The target is a VapC-family toxin from Caulobacteraceae, the toxin half of a type II toxin-antitoxin system. VapC toxins are typically RNA-cutting enzymes held in check by a partner antitoxin.

Target sequence: MSEGLDLYYWDACIFYEWLKDEPVDRLMKQQVQHILRENKEKRNKICTSVIMHLEVLPKKVGRDEEIKYMGNFSSLHFFDIELDRNILSLAREIKDYYYEEKTETETYKIMSTGDSIQLATAIIHDATEFHTRDNKKKGGNVPLLTLCQTSPNGKICGKYSLKIVSPIAYQGDLLDS

The starting point was a 64-residue minibinder made of three helices.

Starting design: SVRAKYEKEIYDLIDNFILPAHPTERDMKMYAILYKLQQMLEDGDEDEVKYQQYLAKYYELMAQ

Predicted complex (target, then binder):
Amino acid sequence: MSEGLDLYYWDACIFYEWLKDEPVDRLMKQQVQHILRENKEKRNKICTSVIMHLEVLPKKVGRDEEIKYMGNFSSLHFFDIELDRNILSLAREIKDYYYEEKTETETYKIMSTGDSIQLATAIIHDATEFHTRDNKKKGGNVPLLTLCQTSPNGKICGKYSLKIVSPIAYQGDLLDS
Amino acid sequence: SVRAKYEKEIYDLIDNFILPAHPTERDMKMYAILYKLQQMLEDGDEDEVKYQQYLAKYYELMAQ
């Protein structure tokens, strides 16, 4: 069935980099636009959760940009995924696994409901990559870009494979040849 | 300012860079350097040697 096309799961910050004129990350915006051009040529698939429609709001992005956002969901190669009990059950497992009780020096940490649903959706639908910006968008909570690296076996909850794109995860010396 | 001296060059490089779907180690290093340079611009970094070193490395990789 699959043509071997990559399936990218898009997080809210990816949509905002695409939709807003103000570049928070100009390099990311350029890459996002390239991925969209390839998607229009049916060389990849892009998905997200239906909860993304609660993140991309007309007042936050502007009416013209919201229309552009919604217009993409008319394609078989760019689609949203409904919630079901399987996704929510996995989201609950993920959220519970990464819950950290407070210590004397740190407050408790808990993955947001939105993040847990997004990760579960991407895992269940076998996304090739989960696309997000970086850790600094996650104030005081469980960071996503390093989630696999800090998890047992390099897997979410120690058992679920997911490639989360990390543009700053290059391990070598940038200046060495 | 030092930032102003390098801003156009760095943004031109960023605007023309495409990270392939299956990037090589070279591609990832080039991407990481541009990301670092972009971060330096956003932070208003005034260390001119630092800009020169990252740009020189980027052009070296590009020429391979």
């Amino acid at each position: 069935m699959s043509e071997g096309l990559d399936l990218y799961y898009w997080d809210a910050c990816i949509f905002y980099e695409w939709l807003k004129d103000e570049p928070v990350d100009r390099l990311m915006k350029q890459q996002v636009q390239h991925i969209l051009r390839e998607n229009k040529e049916k060389r990849n698939k892009i998905c997200t959760s239906v909860i993304m429609h609660l993140e991309v709001l007309p007042k936050k992005v502007g009416r013209d940009e919201e229309i552009k956002y919604m217009g993409n969901f008319s394609s078989l190669h760019f689609f949203d995924i409904e919630l079901d009990r399987n996704i929510l059950s996995l989201a609950r497992e993920i959220k519970d696994y990464y819950y950290e009780e407070k210590t004397e020096t740190e407050t408790y940490k808990i993955m947001s409901t939105g993040d847990s649903i997004q990760l579960a959706t991407a895992i269940i639908h076998d996304a090739t990559e989960f696309h997000t910006r970086d850790n600094k968008k996650k104030g005081g909570n469980v960071p996503l870009l390093t989630l696999c690296q800090t998890s047992p076996n390099g897997k979410i909850c120690g058992k679920y494979s997911l490639k989360i794109v990390s543009p700053i995860a290059y391990q070598g010396d940038l200046l060495d040849s | 300012s030092v930032r102003a001296k390098y801003e156009k060059e760095i943004y031109d490089l960023i605007d023309n860079f495409i990270l392939p779907a299956h990037p090589t180690e070279r591609d990832m290093k080039m991407y990481a350097i541009l990301y670092k340079l972009q971060q330096m611009l956003e932070d208003g970094d005034e260390d001119e040697v630092k800009y020169q070193q990252y740009l020189a490395k980027y052009y070296e990789l590009m020429a391979q």

It sat against a target helix running from about R26 to E41, and against a loop from I168 to S177. The binder's helix 1 and the loop after it lay along the target helix. There D15 formed a salt bridge with the target's R26, while the backbones of F17 and L19 hydrogen-bonded to Q30 and Q31. Helix 2 spanned both regions: Y31 and Y35 touched the target's L27, Q38 hydrogen-bonded to D25, and K29 reached the backbone of D173 and D176. On helix 3, Q53, Y54 and K57 rested on the target's L175.

Nothing here was measured in a lab: the structures are computed, and each effect was called from a structure prediction model's own score for the interface. Each design changed the current lead, and replaced it only if it scored higher.

## Design 1: L19→V / L34→I

This pair of mutations, one in the loop and one on helix 2, scored below the starting design, which remained the current lead. L19 had offered a backbone hydrogen bond to the target's Q31, and L34 had only grazed L27. With V19 and I34, the model could not settle on a placement for the binder. Both swaps kept the side chains greasy and similar in size, so the contacts don't explain the drop.

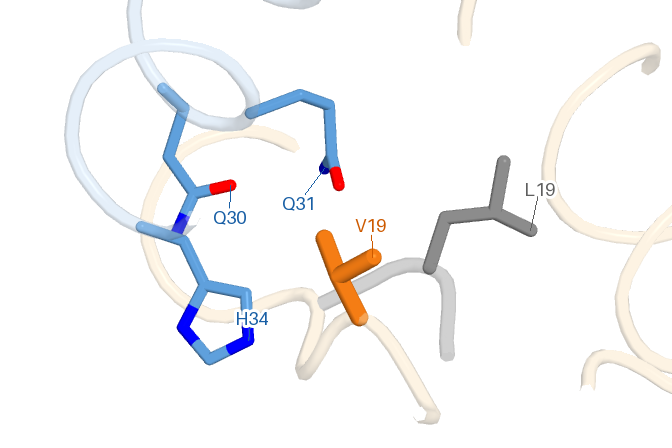
Close-up of L19→V, laid onto the earlier design's pose, with the old side chain in gray, the new one in orange and the target's Q30, Q31 and H34 in blue. Dashes in these pictures mark polar contacts in a single prediction; the description keeps to bonds found in a majority of the models.

## Design 2: P23→A / E42→K

Predicted affinity fell with this pair, and the lead was unchanged. P23, in the loop before helix 2, had no lasting contact with the target, and E42, late in helix 2, made only light contact with V24 and D25. The mutant's position was uncertain in the model. A lysine near the acidic D25 ought to be favorable on charge alone, so the contacts leave this result unexplained.

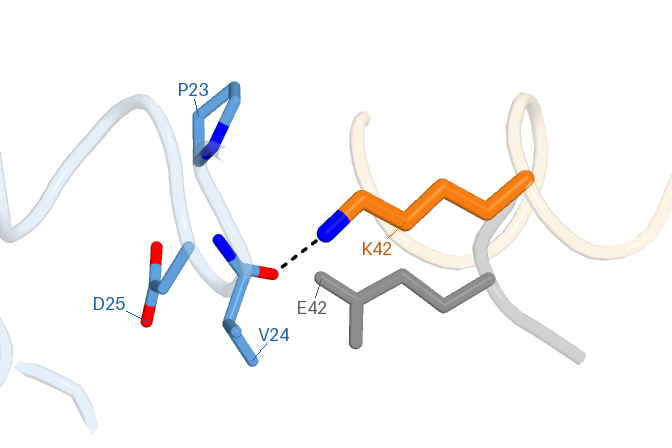
Close-up of E42→K near the target's P23, V24 and D25.

## Design 3: I14→Y / K57→R

Together these mutations were predicted to be damaging, and the starting design stayed in front. I14, on helix 1, had nestled against the target's R26 and L27; K57, on helix 3, had rested on L175. Neither new contact could be read with confidence. K57→R kept the positive charge, whereas tyrosine is much larger than isoleucine, so crowding at position 14 is one possible reason.

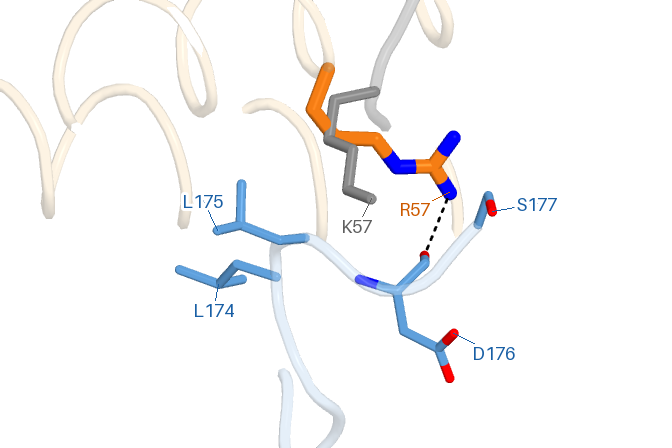
Close-up of K57→R near the target's L174, L175, D176 and S177.

## Design 4: Y11→M / Y31→L / Y35→N

This triple mutant scored far above the starting design and became the current lead. M11 lost Y11's contact with the target's R26, and N35 kept I168 but gave up L27. L31 exchanged P167 for Q31 and I168 while holding on to L27. Elsewhere, the D15–R26 salt bridge disappeared, while the backbones of I14 and F17 gained hydrogen bonds to R26. A likely contributor is that leucine, being fully nonpolar, suits L27 and I168, but the three mutations were never separated.

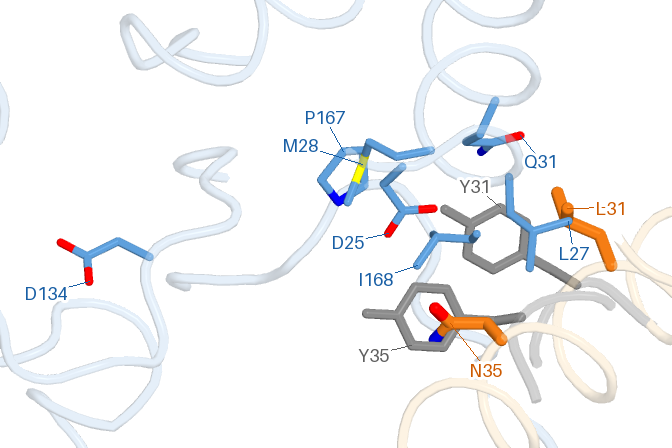
Close-up of Y31→L and Y35→N, with target residues including L27, Q31, P167 and I168.

## Design 5: P23→F / L31→G

Carrying both mutations, this design scored far below the current lead, which was kept. In that lead, P23 lay against the target's H34, and L31 covered L27, Q31 and I168. The model no longer gave a dependable pose. Glycine has no side chain with which to replace leucine's contacts, which probably hurt, though P23→F may have contributed too.

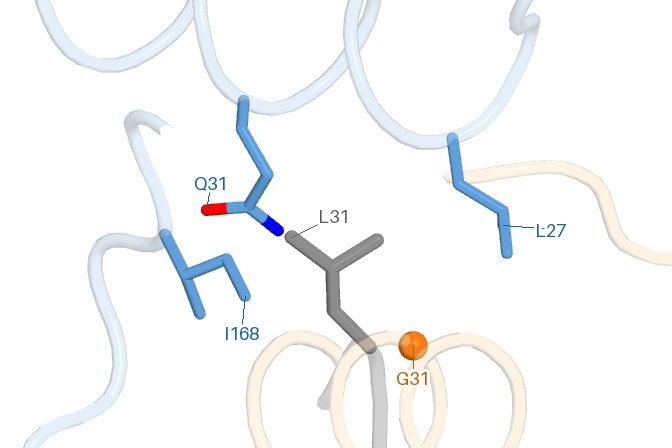
Close-up of L31→G near the target's L27, Q31 and I168.

## Design 6: L19→H / L31→F / A32→G

The combination was predicted to be strongly damaging, so the lead held. L19 had hydrogen-bonded to Q30 through its backbone and touched H34, L31 had covered L27, Q31 and I168, and A32 had sat against Y170. None of these contacts could be confirmed in the mutant. Phenylalanine is bulkier than leucine and may have fitted poorly at position 31, but the other two mutations could equally be to blame.

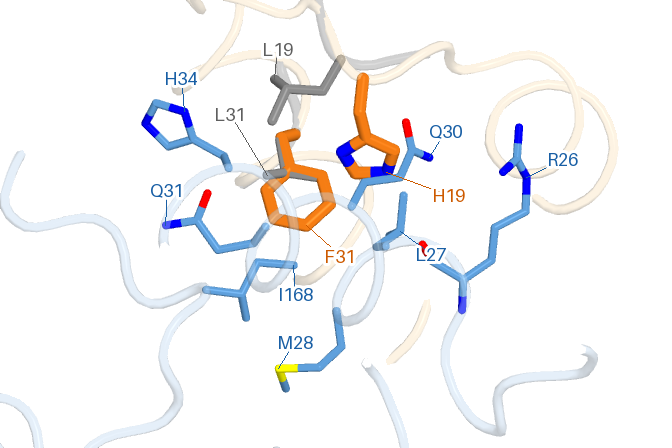
Close-up of L19→H and L31→F, laid onto the earlier design's pose, near target residues including L27, Q30, Q31, H34 and I168.

## Design 7: F17→A / K29→E / K57→E

Predicted affinity dropped sharply for this triple mutant, and the lead did not change. Before, K29 had touched Y170 and L174 while its side chain hydrogen-bonded to the backbone of D176; K57 had done much the same beside L175. F17 had contributed backbone hydrogen bonds to R26 and Q30. Afterward, the binder had no reliable placement. Two lysines became glutamates close to the acidic D176, so charge repulsion is a reasonable suspect.

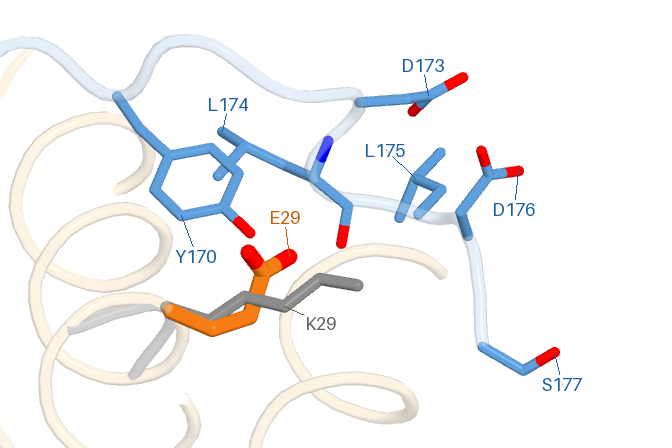
Close-up of K29→E, laid onto the earlier design's pose, near the target's Y170, D173, L174, L175, D176 and S177.

## Design 8: I14→F / D15→G / N35→H

These three mutations left the design scoring far below the current lead, which carried on. I14 had touched the target's L27 and hydrogen-bonded to R26 through its backbone, D15 had only brushed R26, and N35 had sat on I168. The model lost confidence in the whole arrangement. As with tyrosine earlier, phenylalanine may simply be too large at position 14, though this design cannot single it out.

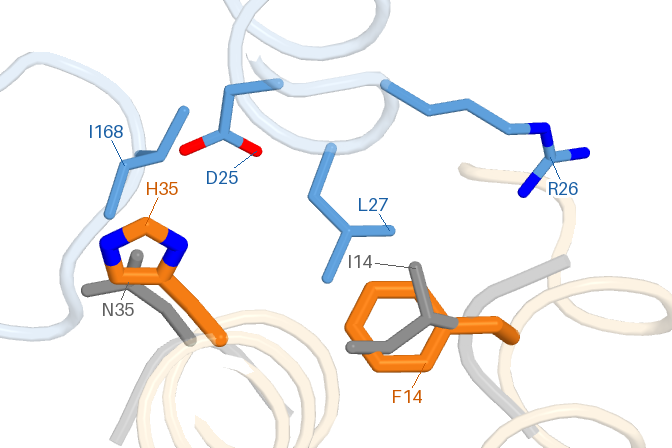
Close-up of I14→F and N35→H near the target's D25, R26, L27 and I168.

## Design 9: A21→G / Q38→M

Scoring put this pair far below the lead, which stayed in place. Here the contacts were readable. G21, in the loop, gained a backbone hydrogen bond to the target's R37. M38, on helix 2, lost the hydrogen bond that Q38 had made to D25 and kept only faint contact with D25 and L27. Methionine's nonpolar side chain is a poor partner for a charged aspartate, which probably accounts for part of the fall.

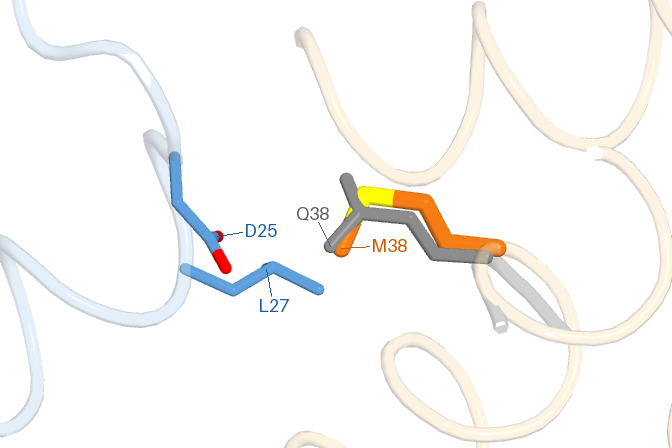
Close-up of Q38→M near the target's D25 and L27.

## Design 10: M30→K / E42→K

This pair was predicted to be advantageous, scoring above the current lead and taking its place. Position 30, on helix 2, had no lasting target contact before or after. K42 formed a salt bridge with the target's D25, where E42 had made no steady contact. A21's backbone also gained a hydrogen bond to R37, while E25 lost one to Y170. Opposite charges at 42 and D25 offer a natural reason for the gain, although M30→K was not tested apart from it.

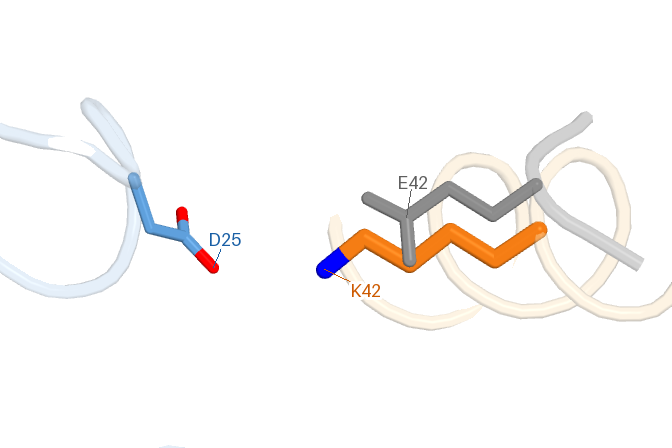
Close-up of E42→K near the target's D25.

## Design 11: I14→L / L31→I / Y54→V

With these mutations the design scored far below the new lead, which was retained. L14 reproduced I14's contacts, including the backbone hydrogen bond to R26. I31 kept L27 but lost Q31 and I168. V54, on helix 3, lost the contacts Y54 had made with L174 and L175, and the neighboring Q53 lost L175 as well. The smaller valine probably could not replace the broad tyrosine ring, with the change at 31 perhaps adding to the loss.

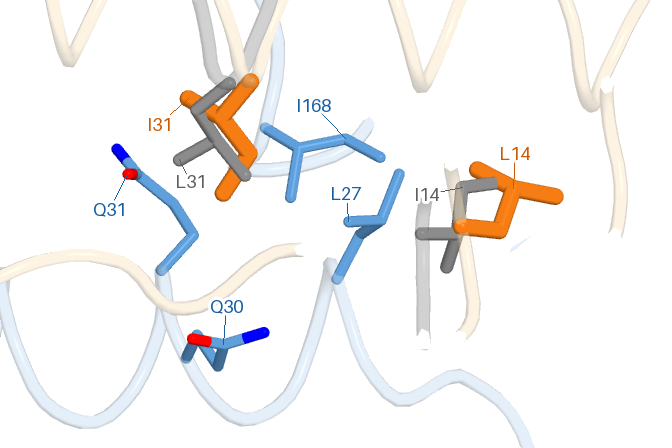
Close-up of I14→L and L31→I near the target's L27, Q30, Q31 and I168.

## Design 12: P23→S / E25→D

A large fall in predicted affinity followed this pair, so the lead was kept. S23 made only slight contact with H34 and R37, where P23 had rested firmly on H34. D25 of the binder, at the start of helix 2, actually gained a hydrogen bond to the target's Y170. Losing proline's nonpolar surface may have mattered, but these modest contact changes do not account for so large a drop.

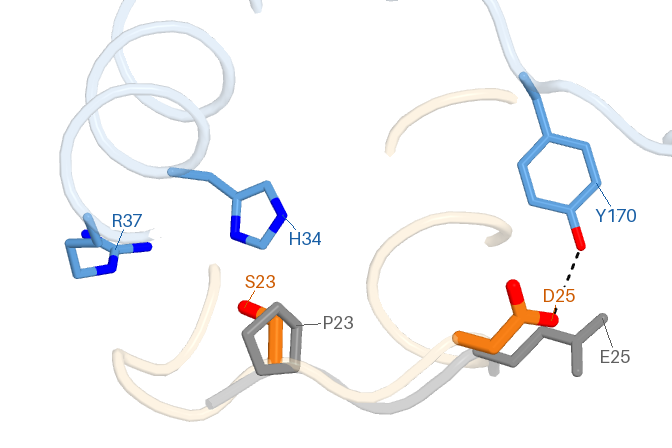
Close-up of P23→S and E25→D near the target's H34, R37 and Y170.

## Design 13: P23→N / M28→I / K57→Q

The triple mutant was predicted to be badly damaging, leaving the lead as it was. P23 and M28 had both lain against the target's H34, and K57 had rested on L175. The model offered no trustworthy pose with the new residues. Asparagine is polar where proline was not, which may have weakened the contact with H34, but no single mutation can be blamed.

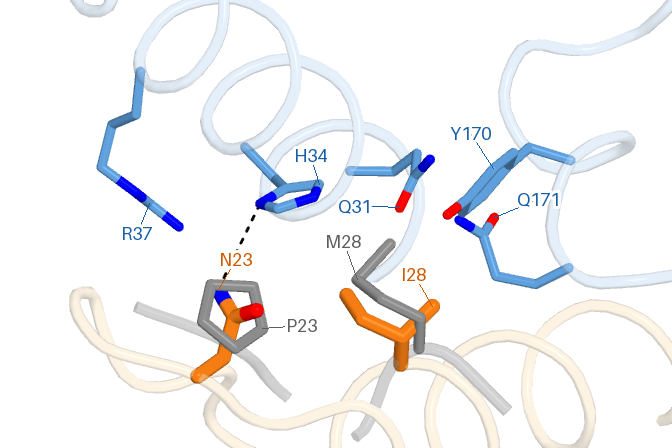
Close-up of P23→N and M28→I, with target residues including Q31, H34, R37 and Y170.

## Design 14: I18→E / M28→Q / L31→Y

This design, too, scored far below the lead, which went forward unchanged. I18, in the loop, had barely met R26 and Q30; M28 had covered H34; L31 had covered L27, Q31 and I168. The mutant's placement was unreliable. L31→Y restored the starting design's residue, and a polar tyrosine hydroxyl may suit this greasy patch less well than leucine, though two other changes came with it.

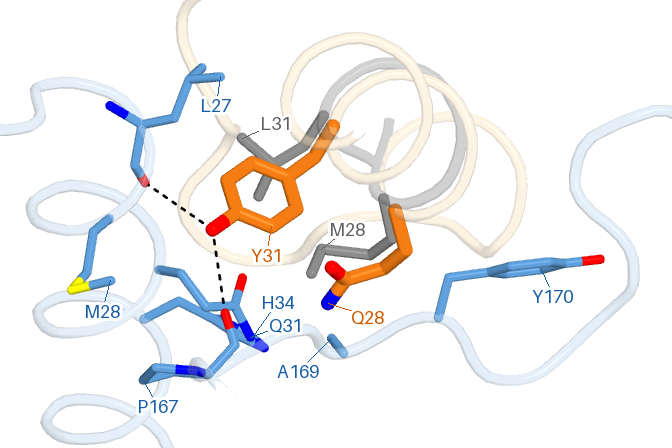
Close-up of M28→Q and L31→Y, with target residues including L27, Q31, H34, P167 and Y170.

## Design 15: L34→Y / Y54→N

The pair scored far below the current lead, which again stood. L34, on helix 2, had touched the target's L27, and Y54 had spread across L174 and L175. Neither contact survived in a pose the model trusted. Asparagine is small and polar, so it probably made a poor substitute for an aromatic ring against two leucines, while L34→Y may have added its own trouble.

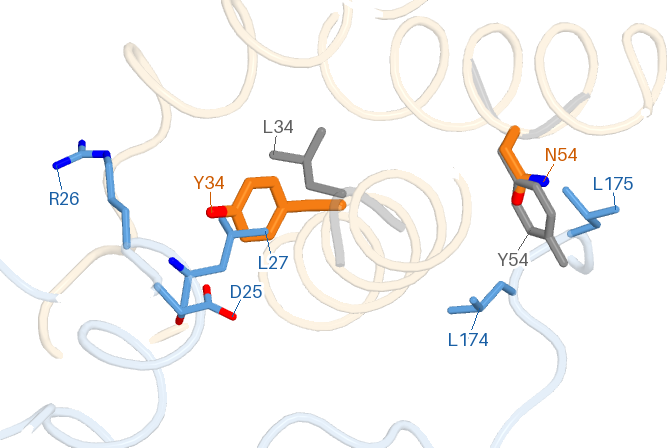
Close-up of L34→Y and Y54→N, laid onto the earlier design's pose, near the target's D25, R26, L27, L174 and L175.

## The best design

The overall best was design 10, which carries Y11→M, Y31→L, Y35→N, M30→K and E42→K. It scored far above the starting design, with a confidently predicted interface.

Final design: SVRAKYEKEIMDLIDNFILPAHPTERDMKKLAILNKLQQMLKDGDEDEVKYQQYLAKYYELMAQ

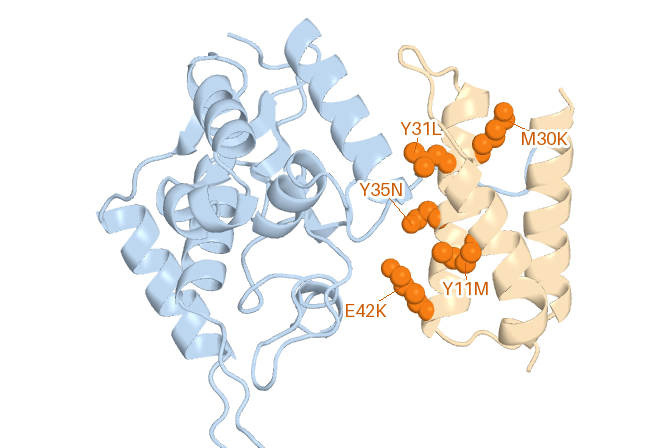
The whole final complex, with the target in pale blue, the binder in pale orange and the side chains that differ from the start as orange spheres.

## What this target wants from a binder

The predictions favor a nonpolar side chain at binder position 31, facing the target's L27 and I168. Leucine did best there; glycine, phenylalanine, isoleucine and tyrosine all came in designs that scored lower, always with other mutations. Y54 seems worth keeping as a broad aromatic cover for L174 and L175, since valine and asparagine both appeared in much weaker designs.

Charge matters at both ends of helix 2. Near the target's D25, the predictions favor Q38 and a lysine at 42, though E42→K scored poorly when paired with P23→A in the starting design. Near D176, K29 and K57 look best left as lysines, and acidic replacements there are a poor bet.

In the loop, P23 is the safest choice beside H34: alanine, phenylalanine, serine and asparagine all featured in losing combinations. The backbones of I14, F17 and L19 supply hydrogen bonds to R26 and Q30, so that stretch is best disturbed little, and large rings at 14 are best avoided. Most of these lessons come from mutations made together, so they are leads for single-mutation tests, not settled rules.